Reshaping a minibinder's interface with a Granulicella mallensis protein

The target is a condensation domain-containing protein from Granulicella mallensis, or possibly one domain of it: MQQSAEKSIWIGMAAVKPRPGSETLSGSVSGAFVNVLTWASDSFEFREKAKELMDYLALDLIGVEDEEPLSERQKTGDMEPDITQIALEMKDNLRSIRYTTFHTWTETNA

The starting design is a 69-residue minibinder: MEIEVTRLDPEYVLVRVRDRGREYEFVLRLAAYERIRERIAAAPNPRELFRLLMRVGAPDPDASSNRFQ

Co-folded model of the target and the binder:
């Protein structure tokens, strides 16, 4: 079976940590989860673009989970409605990468 | 795994999750929290809980810094 090289909008959860000097996350934050949306043809391309985004933001990408085509995510009914608006805006630019709110964590000392 | 919910204001709640030495914070709209509160309580492990919270977490749709290229 051969997959088409056609792209669609994908969404996935990225886990990140701030690099020294990052302005995107506060210095007291140990890490964060954030949703990323980008045009991609598969998980590998999604993860590559997520990495490009995080490098631009001076964040270390430590994991990607639950990446899938947005059309599949929309079938479940759990999705925030504002994600649909973001996707509409992305239709005009196949190179766009979007991200949402950072949901942060801190380390309690071990 | 411990979960605390705090009302931030009339429209938002903060869900704090403590697990294995970390404290995670998720901001949800109150209506979204009320829609899923039983599923939060029933989550079998932190990974499933985070999947749920990330799917309904409050987005920032207007931030211009959310664009790359």
């Amino acid at each position: 079976m051969q997959q088409s090289a056609e792209k669609s909008i994908w969404i996935g959860m990225a886990a990140v940590k701030p690099r020294p000097g990052s302005e995107t996350l506060s210095g007291s934050v140990s890490g964060a989860f954030v949703n990323v949306l980008t045009w991609a043809s598969d998980s590998f391309e999604f993860r590559e673009k997520a990495k490009e985004l995080m490098d631009y933001l001076a964040l270390d990408l430590i994991g990607v989970e639950d990446e899938e085509p947005l059309s599949e995510r929309q079938k479940t009914g759990d999705m925030e409605p504002d994600i649909t608006q973001i996707a509409l805006e992305m239709k005009d630019n196949l190179r766009s990468i979007r991200y949402t709110t950072f949901h942060t964590w801190t380390e309690t000392n071990a | 795994m411990e979960i605390e919910v705090t009302r931030l204001d009339p429209e938002y709640v903060l869900v704090r999750v403590r697990d294995r030495g970390r404290e995670y914070e998720f901001v949800l709209r109150l209506a979204a929290y009320e829609r899923i509160r039983e599923r939060i309580a029933a989550a079998p492990n932190p990974r499933e809980l985070f999947r749920l919270l990330m799917r309904v977490g409050a987005p920032d749709p207007d931030a211009s810094s959310n664009r790359f290229q």

The binder's third strand pairs with the target backbone from Thr104 to Thr108. Its second helix lays Phe50 and Met54 against a hydrophobic patch around target Phe33, with several binder arginines reaching nearby acidic residues. Its C-terminal loop follows target residues 97 to 101 and sets Phe68 against a target helix. All structures and effects described here come from computation, and none has been checked by experiment. Each step is compared with the parent sequence, meaning the best design up to that point.

1. Swapping in Gly21His + Phe50Trp + Arg51Glu is predicted to leave a far weaker binder. In the parent, Gly21 hydrogen-bonds to target Thr108, Phe50 rests on target Phe33, and Arg51 pairs with target Asp66. The variant cannot be placed reliably, so its contacts are unknown. Charge repulsion at 51 or lost glycine flexibility at 21 could contribute.

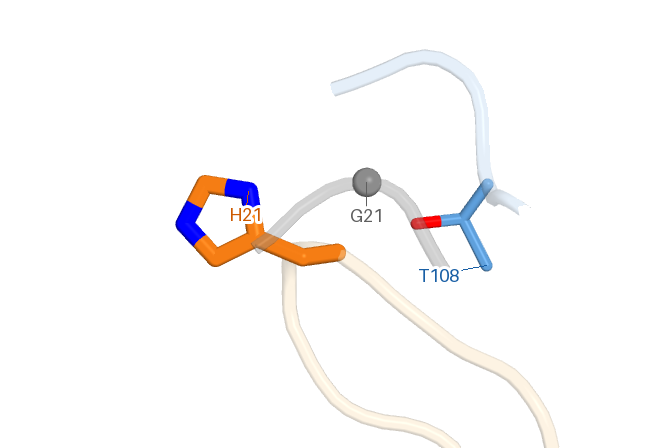
Gly21His beside target Thr108, with the old side chain in gray, the new one in orange and the target in blue. Here and below, any dashes link polar atoms that lie close in one sampled model; the discussion ignores those that don't recur across predictions.

2. Arg55Trp + Asn66Trp versus the parent sequence: a large predicted advantage to the parent. The substitutions remove Arg55, which forms a salt bridge with target Glu68, and Asn66, which hydrogen-bonds to the backbone of target Tyr99. No dependable binding arrangement emerges. Bulky indoles may fit these polar sites poorly, but their effects cannot be separated.

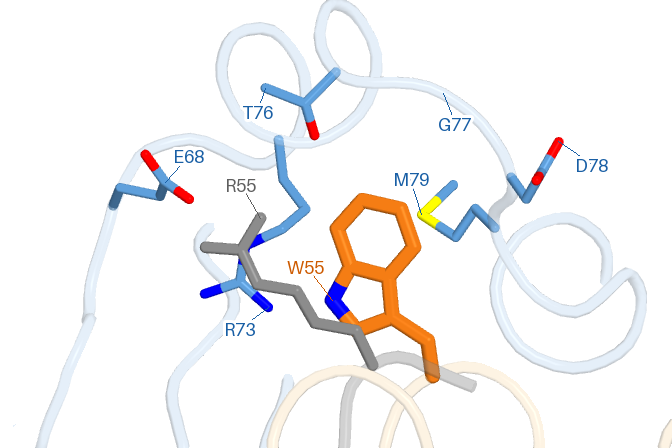
Arg55Trp with target Glu68, Arg73 and Thr76 through Met79.

3. The modelled complex with the Phe68Tyr variant is tighter than the parent's. The ring still sits against target Glu52, Leu53, Tyr56 and Ile97, and the backbone bond to Ile97 remains. The added hydroxyl hydrogen-bonds to Glu52, probably satisfying the polar rim of a largely hydrophobic site. Binder backbone bonds to target His103, Thr101 and Asn93 also appear. Tyr68 is carried forward.

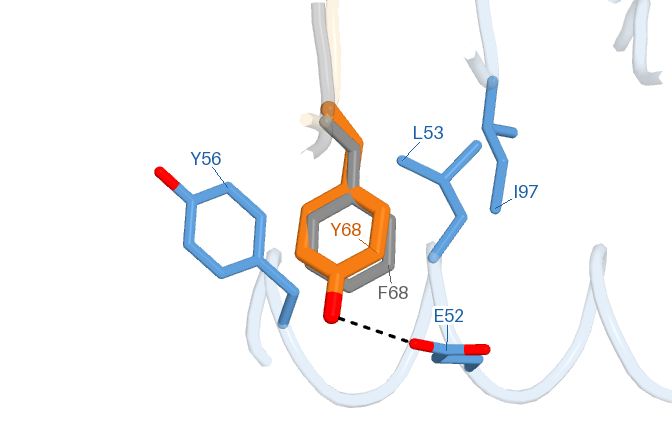
Phe68Tyr among target Glu52, Leu53, Tyr56 and Ile97.

4. The Arg67Glu variant is expected to bind about as well as the parent sequence. This loop substitution removes a positive charge near target Arg98 and adds hydrogen bonds to target Asn93 and Ser96. Those gains may be offset as binder Asp60 loses its packing against target Thr101 and binder Gln69 its bond to Asn93. The parent stays.

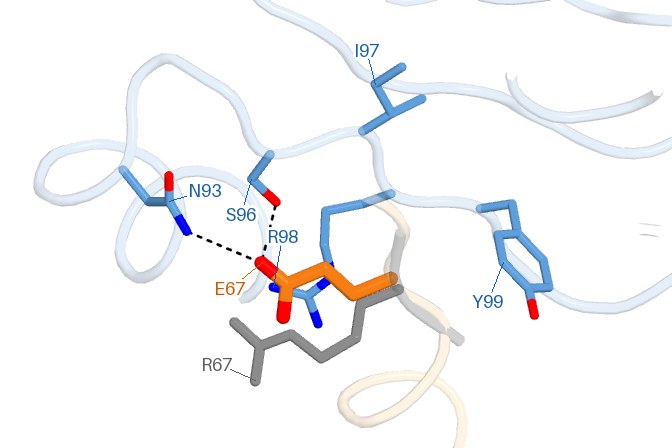
Arg67Glu with target Asn93 and Ser96 through Tyr99.

5. Predicted affinity after Phe50Tyr + Asn66Glu stands far below the parent's. Tyr50 preserves the contact with target Phe33. Asn66, however, had hydrogen bonds along target Arg98, Tyr99 and Thr100, and Glu66 trades these for a bond to target Ser96. Disruption of the loop looks the likelier cause, although neither substitution is isolated.

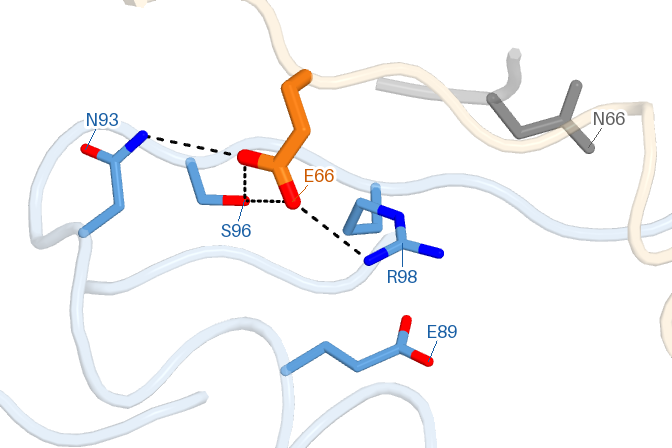
Asn66Glu, with the old binder overlaid on the new pose, near target Glu89, Asn93, Ser96 and Arg98.

6. All told, the Arg29Lys variant is predicted to bind no differently, and it is not kept. Lysine on the third strand maintains arginine's salt bridges to target Glu80 and Asp82 and adds packing against Glu80. Positive charge seems to serve here in either form.

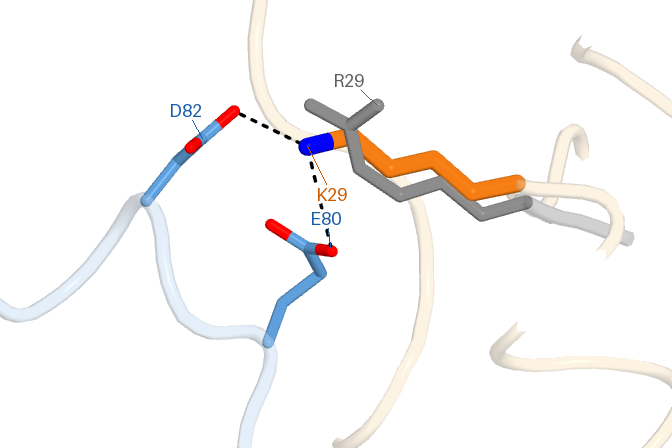
Arg29Lys beside target Glu80 and Asp82.

7. Swapping in Glu25Arg + Val56Ala + Arg67Glu gives a stronger predicted binder, and all three are carried forward. Position 25 keeps its backbone pairing with target Thr104, Ala56 largely gives up valine's contact with target Asp78, and Glu67 only grazes target Asn93 and Ser96. Binder Pro59 gains contact with target Thr100. Relieving repulsion between position 67 and target Arg98 might help, but Arg67Glu alone was neutral, so the contacts do not settle the cause.

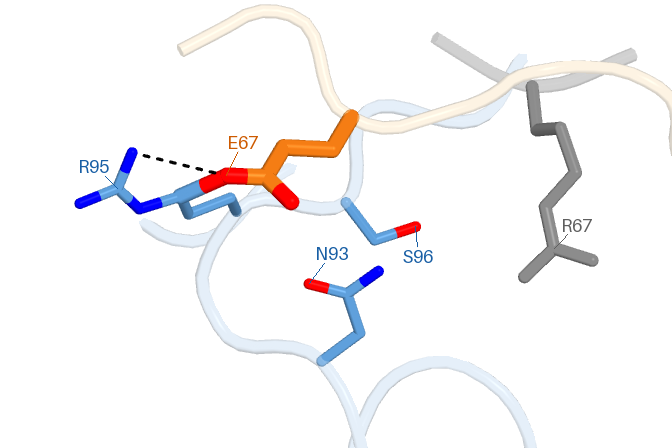
Arg67Glu, with the old binder overlaid on the new pose, near target Asn93, Arg95 and Ser96.

8. Arg39Phe versus the parent sequence: a tie in predicted binding. Arg39, on the first helix, forms a salt bridge with target Asp78, whereas phenylalanine finds no lasting partner. That bridge appears dispensable, as exposed ion pairs often are. The parent is unchanged.

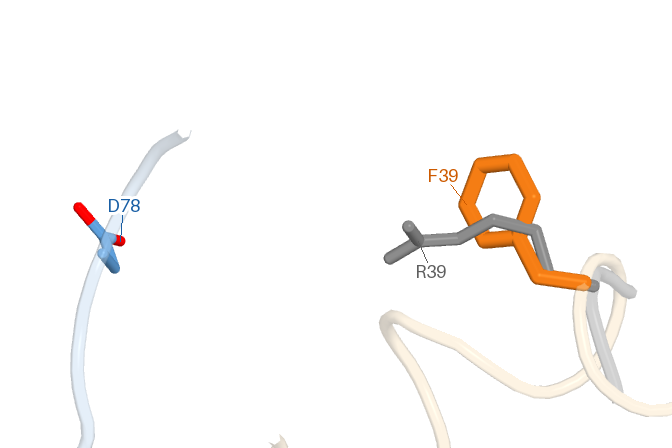
Arg39Phe and target Asp78.

9. The complex with the Gly57Ala variant is computed to be tighter than the parent's. Gly57, just past the second helix, only brushes target Glu80 and His103, while alanine's methyl group settles against His103. Binder Pro59 also shifts its packing from target Glu80 to Ile83. Filling a small gap and stiffening the loop are both plausible explanations. Ala57 joins the parent sequence.

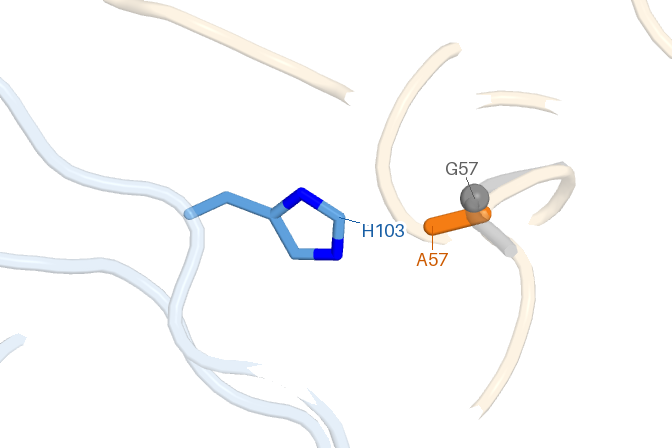
Gly57Ala beside target His103.

10. The Arg55Asn + Asn66Leu variant is expected to bind far less avidly than the parent. Asn55 hydrogen-bonds to target Arg73 and Glu80 but gives up the salt bridges to target Asp66 and Glu68. Leu66 leaves target Arg98 and Tyr99 for Leu53, Tyr56 and Ile97, the site that binder Tyr68 uses in the parent. This suggests that the loop has slipped out of register, though either substitution could contribute to the loss.

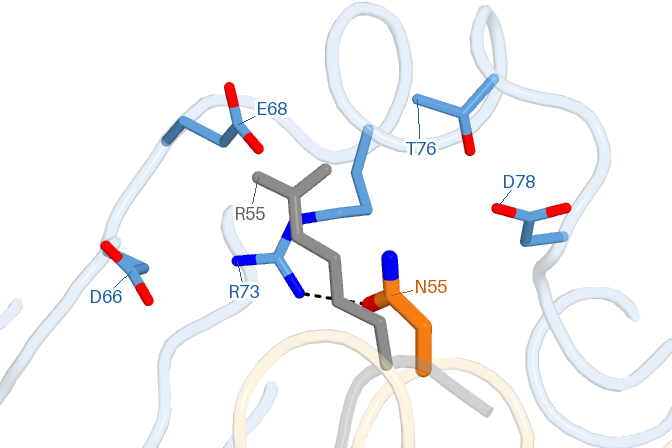
Arg55Asn with target Asp66, Glu68, Arg73, Thr76 and Asp78.

11. Computed affinity after Arg22Trp + Arg25Leu + Arg55Lys stands level with the parent's. Trp22 loses the salt bridge to target Glu107 but removes a like charge near target Lys17 and spreads across target Ser30 and Trp105 through Glu107. Leu25 retains the backbone pairing. Lys55 touches target Asp66 and Arg73 without arginine's salt bridges, while binder Arg51 gains one to target Glu65. Gains and losses may cancel, and nothing is kept.

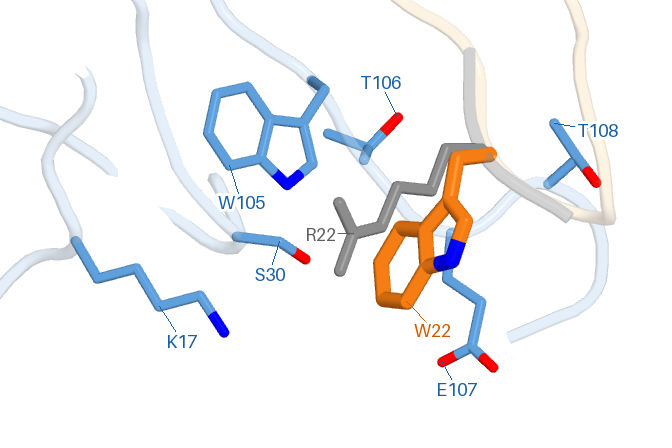
Arg22Trp with target Lys17, Ser30 and Trp105 through Thr108.

12. All told, the Ala32Glu + Arg47Phe + Tyr68Trp variant is modelled as binding no differently, so the parent stays. Glu32 leans on target Glu80 and Pro81, and Phe47 replaces a salt bridge to target Glu65 with packing. Trp68 keeps tyrosine's packing partners and backbone bond but lacks its hydrogen bond to target Glu52. The site apparently has room for a larger aromatic, at least in this combination.

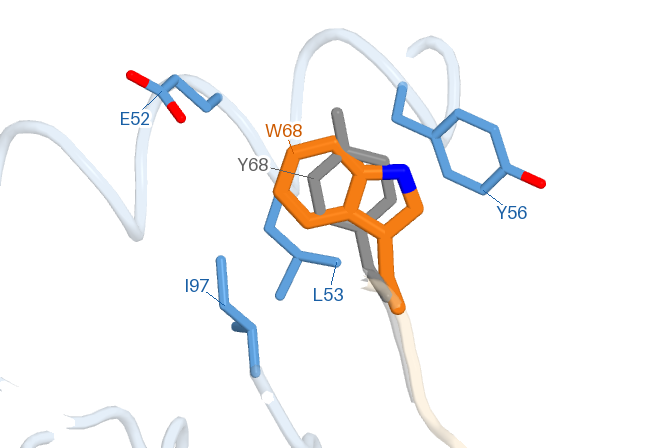
Tyr68Trp among target Glu52, Leu53, Tyr56 and Ile97.

13. Swapping in Ala63Glu is predicted to leave an equally good binder. Alanine at this loop position has no consistent target contact, and glutamate merely skims target Tyr99. The new charge probably remains in solvent, and the substitution is not retained.

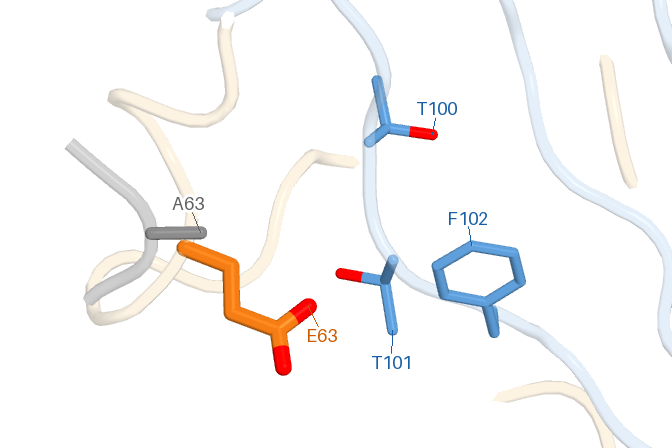
Ala63Glu near target Thr100, Thr101 and Phe102.

14. Arg47Met + Pro59Val versus the parent sequence: predicted advantage to the variant, which becomes the new parent. Met47 lies against target Glu65 in place of a salt bridge. Val59 keeps proline's contacts with target Asp82 and Thr100, though not Ile83. Further along the binder, Ala63 meets target Thr100, Ser64 bonds to target Arg98, and the Asn66 side chain switches from the backbone of target Tyr99 to that of Thr100. A better-seated loop may explain the gain, but neither substitution can take sole credit.

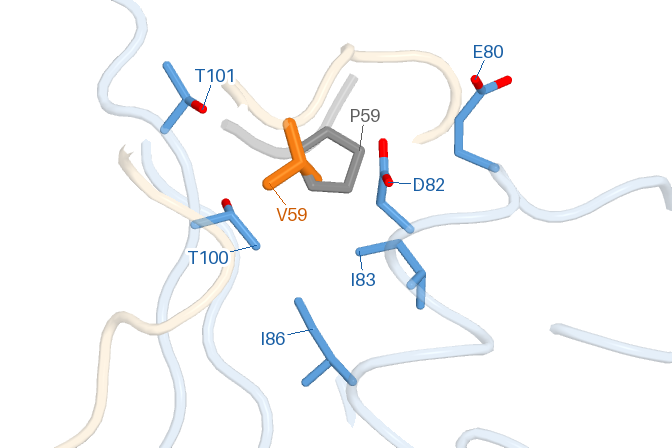
Pro59Val with target Glu80, Asp82, Ile83, Ile86, Thr100 and Thr101.

15. The modelled complex with the Phe50Trp variant is as tight as the parent's. The larger ring keeps target Phe33 and also reaches target Met13, with no clear benefit, so Phe50 stays. This tolerance points toward the other substitutions as the trouble in step 1, although the parent has since changed.

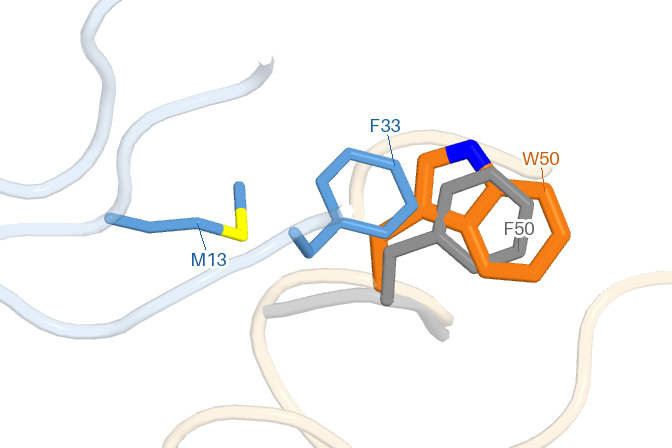
Phe50Trp beside target Met13 and Phe33.

16. The Glu67Pro + Tyr68Pro variant is expected to bind less avidly than the parent. Position 67 loses its hydrogen bonds to target Asn93 and Ser96, position 68 loses its hold on the target altogether, and binder Asn66 loses backbone bonds to target Arg98 and Tyr99. Proline has neither an aromatic ring nor a backbone NH, which probably makes it a poor match for this stretch.

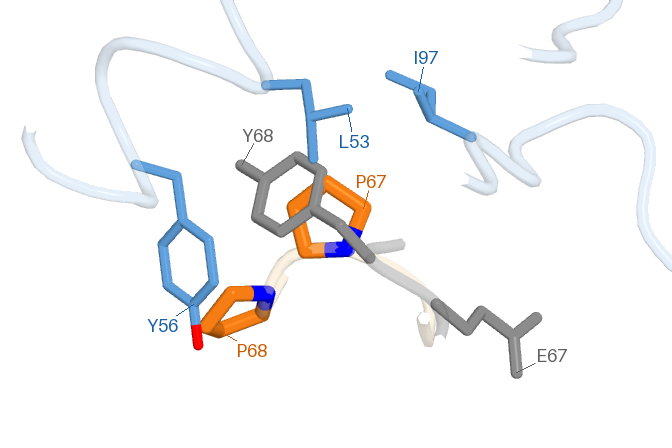
Glu67Pro + Tyr68Pro, with the old binder overlaid on the new pose, near target Leu53, Tyr56 and Ile97.

17. Predicted affinity after Asn66Asp stands below the parent's. Despite its similar size, aspartate makes only glancing contact where asparagine bonded to target Arg98, Tyr99 and Thr100. Neighbouring binder residues 63, 64 and 67 lose contacts too. The likely reason is that asparagine's amide can donate a hydrogen bond to the target backbone, which a carboxylate cannot.

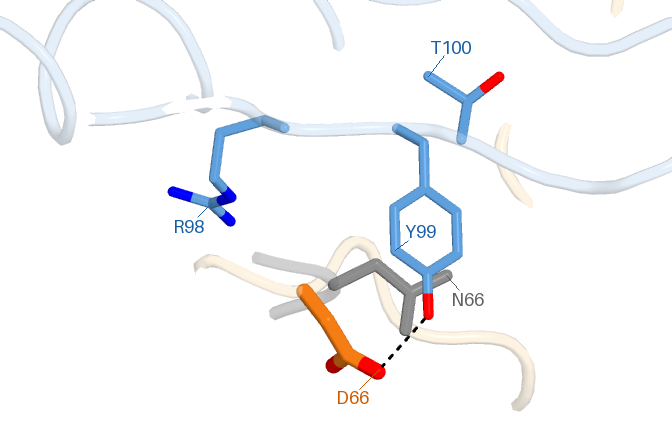
Asn66Asp with target Arg98, Tyr99 and Thr100.

18. All told, the Arg29Lys + Met54Ile variant is predicted to bind far more weakly. Lys29 again preserves the salt bridges. Ile54 still contacts target Met13, Phe33 and His103 but packs against Asn35 instead of Val34, and binder Val27 loses its bond to His103. Since Arg29Lys was neutral in an earlier parent, suspicion falls on isoleucine, whose branched shape may not fit where flexible methionine does.

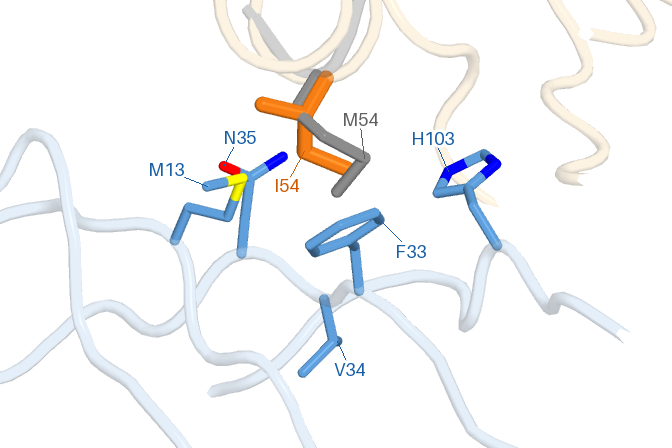
Met54Ile among target Met13, Phe33, Val34, Asn35 and His103.

19. Swapping in Ala56Lys + Ala57His leaves a far weaker predicted binder. Lys56 gains salt bridges to target Asp78 and Glu80, and His57 keeps target His103 while adding a bond to Asn35 and packing against Thr100. Meanwhile, binder Ala63 and Asn66 lose their contacts with Thr100. The larger side chains may displace the loop, but the contacts alone do not explain so large a drop.

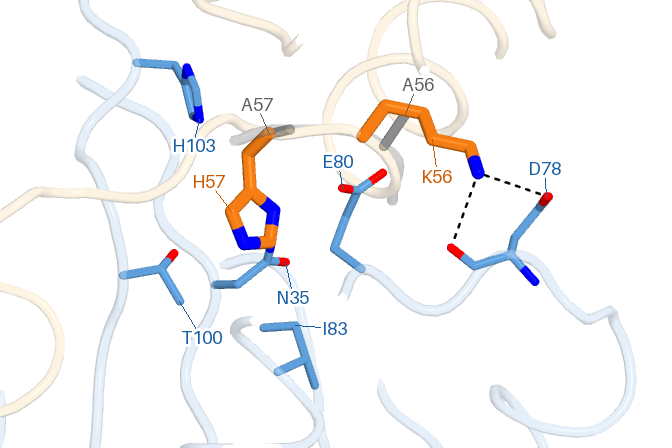
Ala56Lys + Ala57His with target Asn35, Asp78, Glu80, Ile83, Thr100 and His103.

The best design is the one from step 14, which carries Glu25Arg + Arg47Met + Val56Ala + Gly57Ala + Pro59Val + Arg67Glu + Phe68Tyr. It has a confidently modelled interface and is predicted to bind far better than the starting design.

Its sequence is: MEIEVTRLDPEYVLVRVRDRGREYRFVLRLAAYERIRERIAAAPNPMELFRLLMRAAAVDPDASSNEYQ

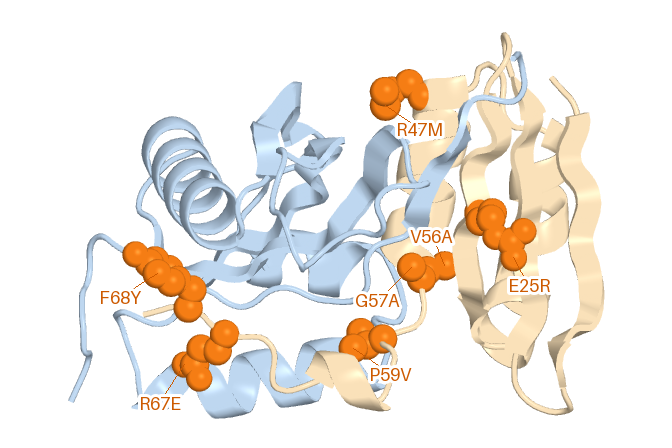
The final complex, with the target in pale blue, the binder in pale orange and the side chains that differ from the start as orange spheres.

For this target, the predictions favor a binder that combines backbone pairing with closely fitted hydrophobic side chains. Binder residues 21 to 27 follow target His103 through Thr108, while binder Tyr24, Phe26, Phe50 and Met54 cover target Phe33. Position 50 accepts phenylalanine or tryptophan, 54 appears to prefer methionine, and 57 does better with alanine than glycine. In the C-terminal loop, the favored residues are asparagine at 66, bonding to the target backbone, and an aromatic at 68, where tyrosine can also hydrogen-bond to target Glu52.

Peripheral charges look more negotiable: arginine and lysine both serve at binder position 29, and the salt bridges from 39 and 47 can be spared. The predictions argue against replacing Asn66 or putting prolines at 67 and 68. On the less direct evidence of combined substitutions, they also favor keeping Gly21, retaining positive charge at 51 and 55, and avoiding isoleucine at 54 and bulky residues at 56 and 57, even where these make new contacts.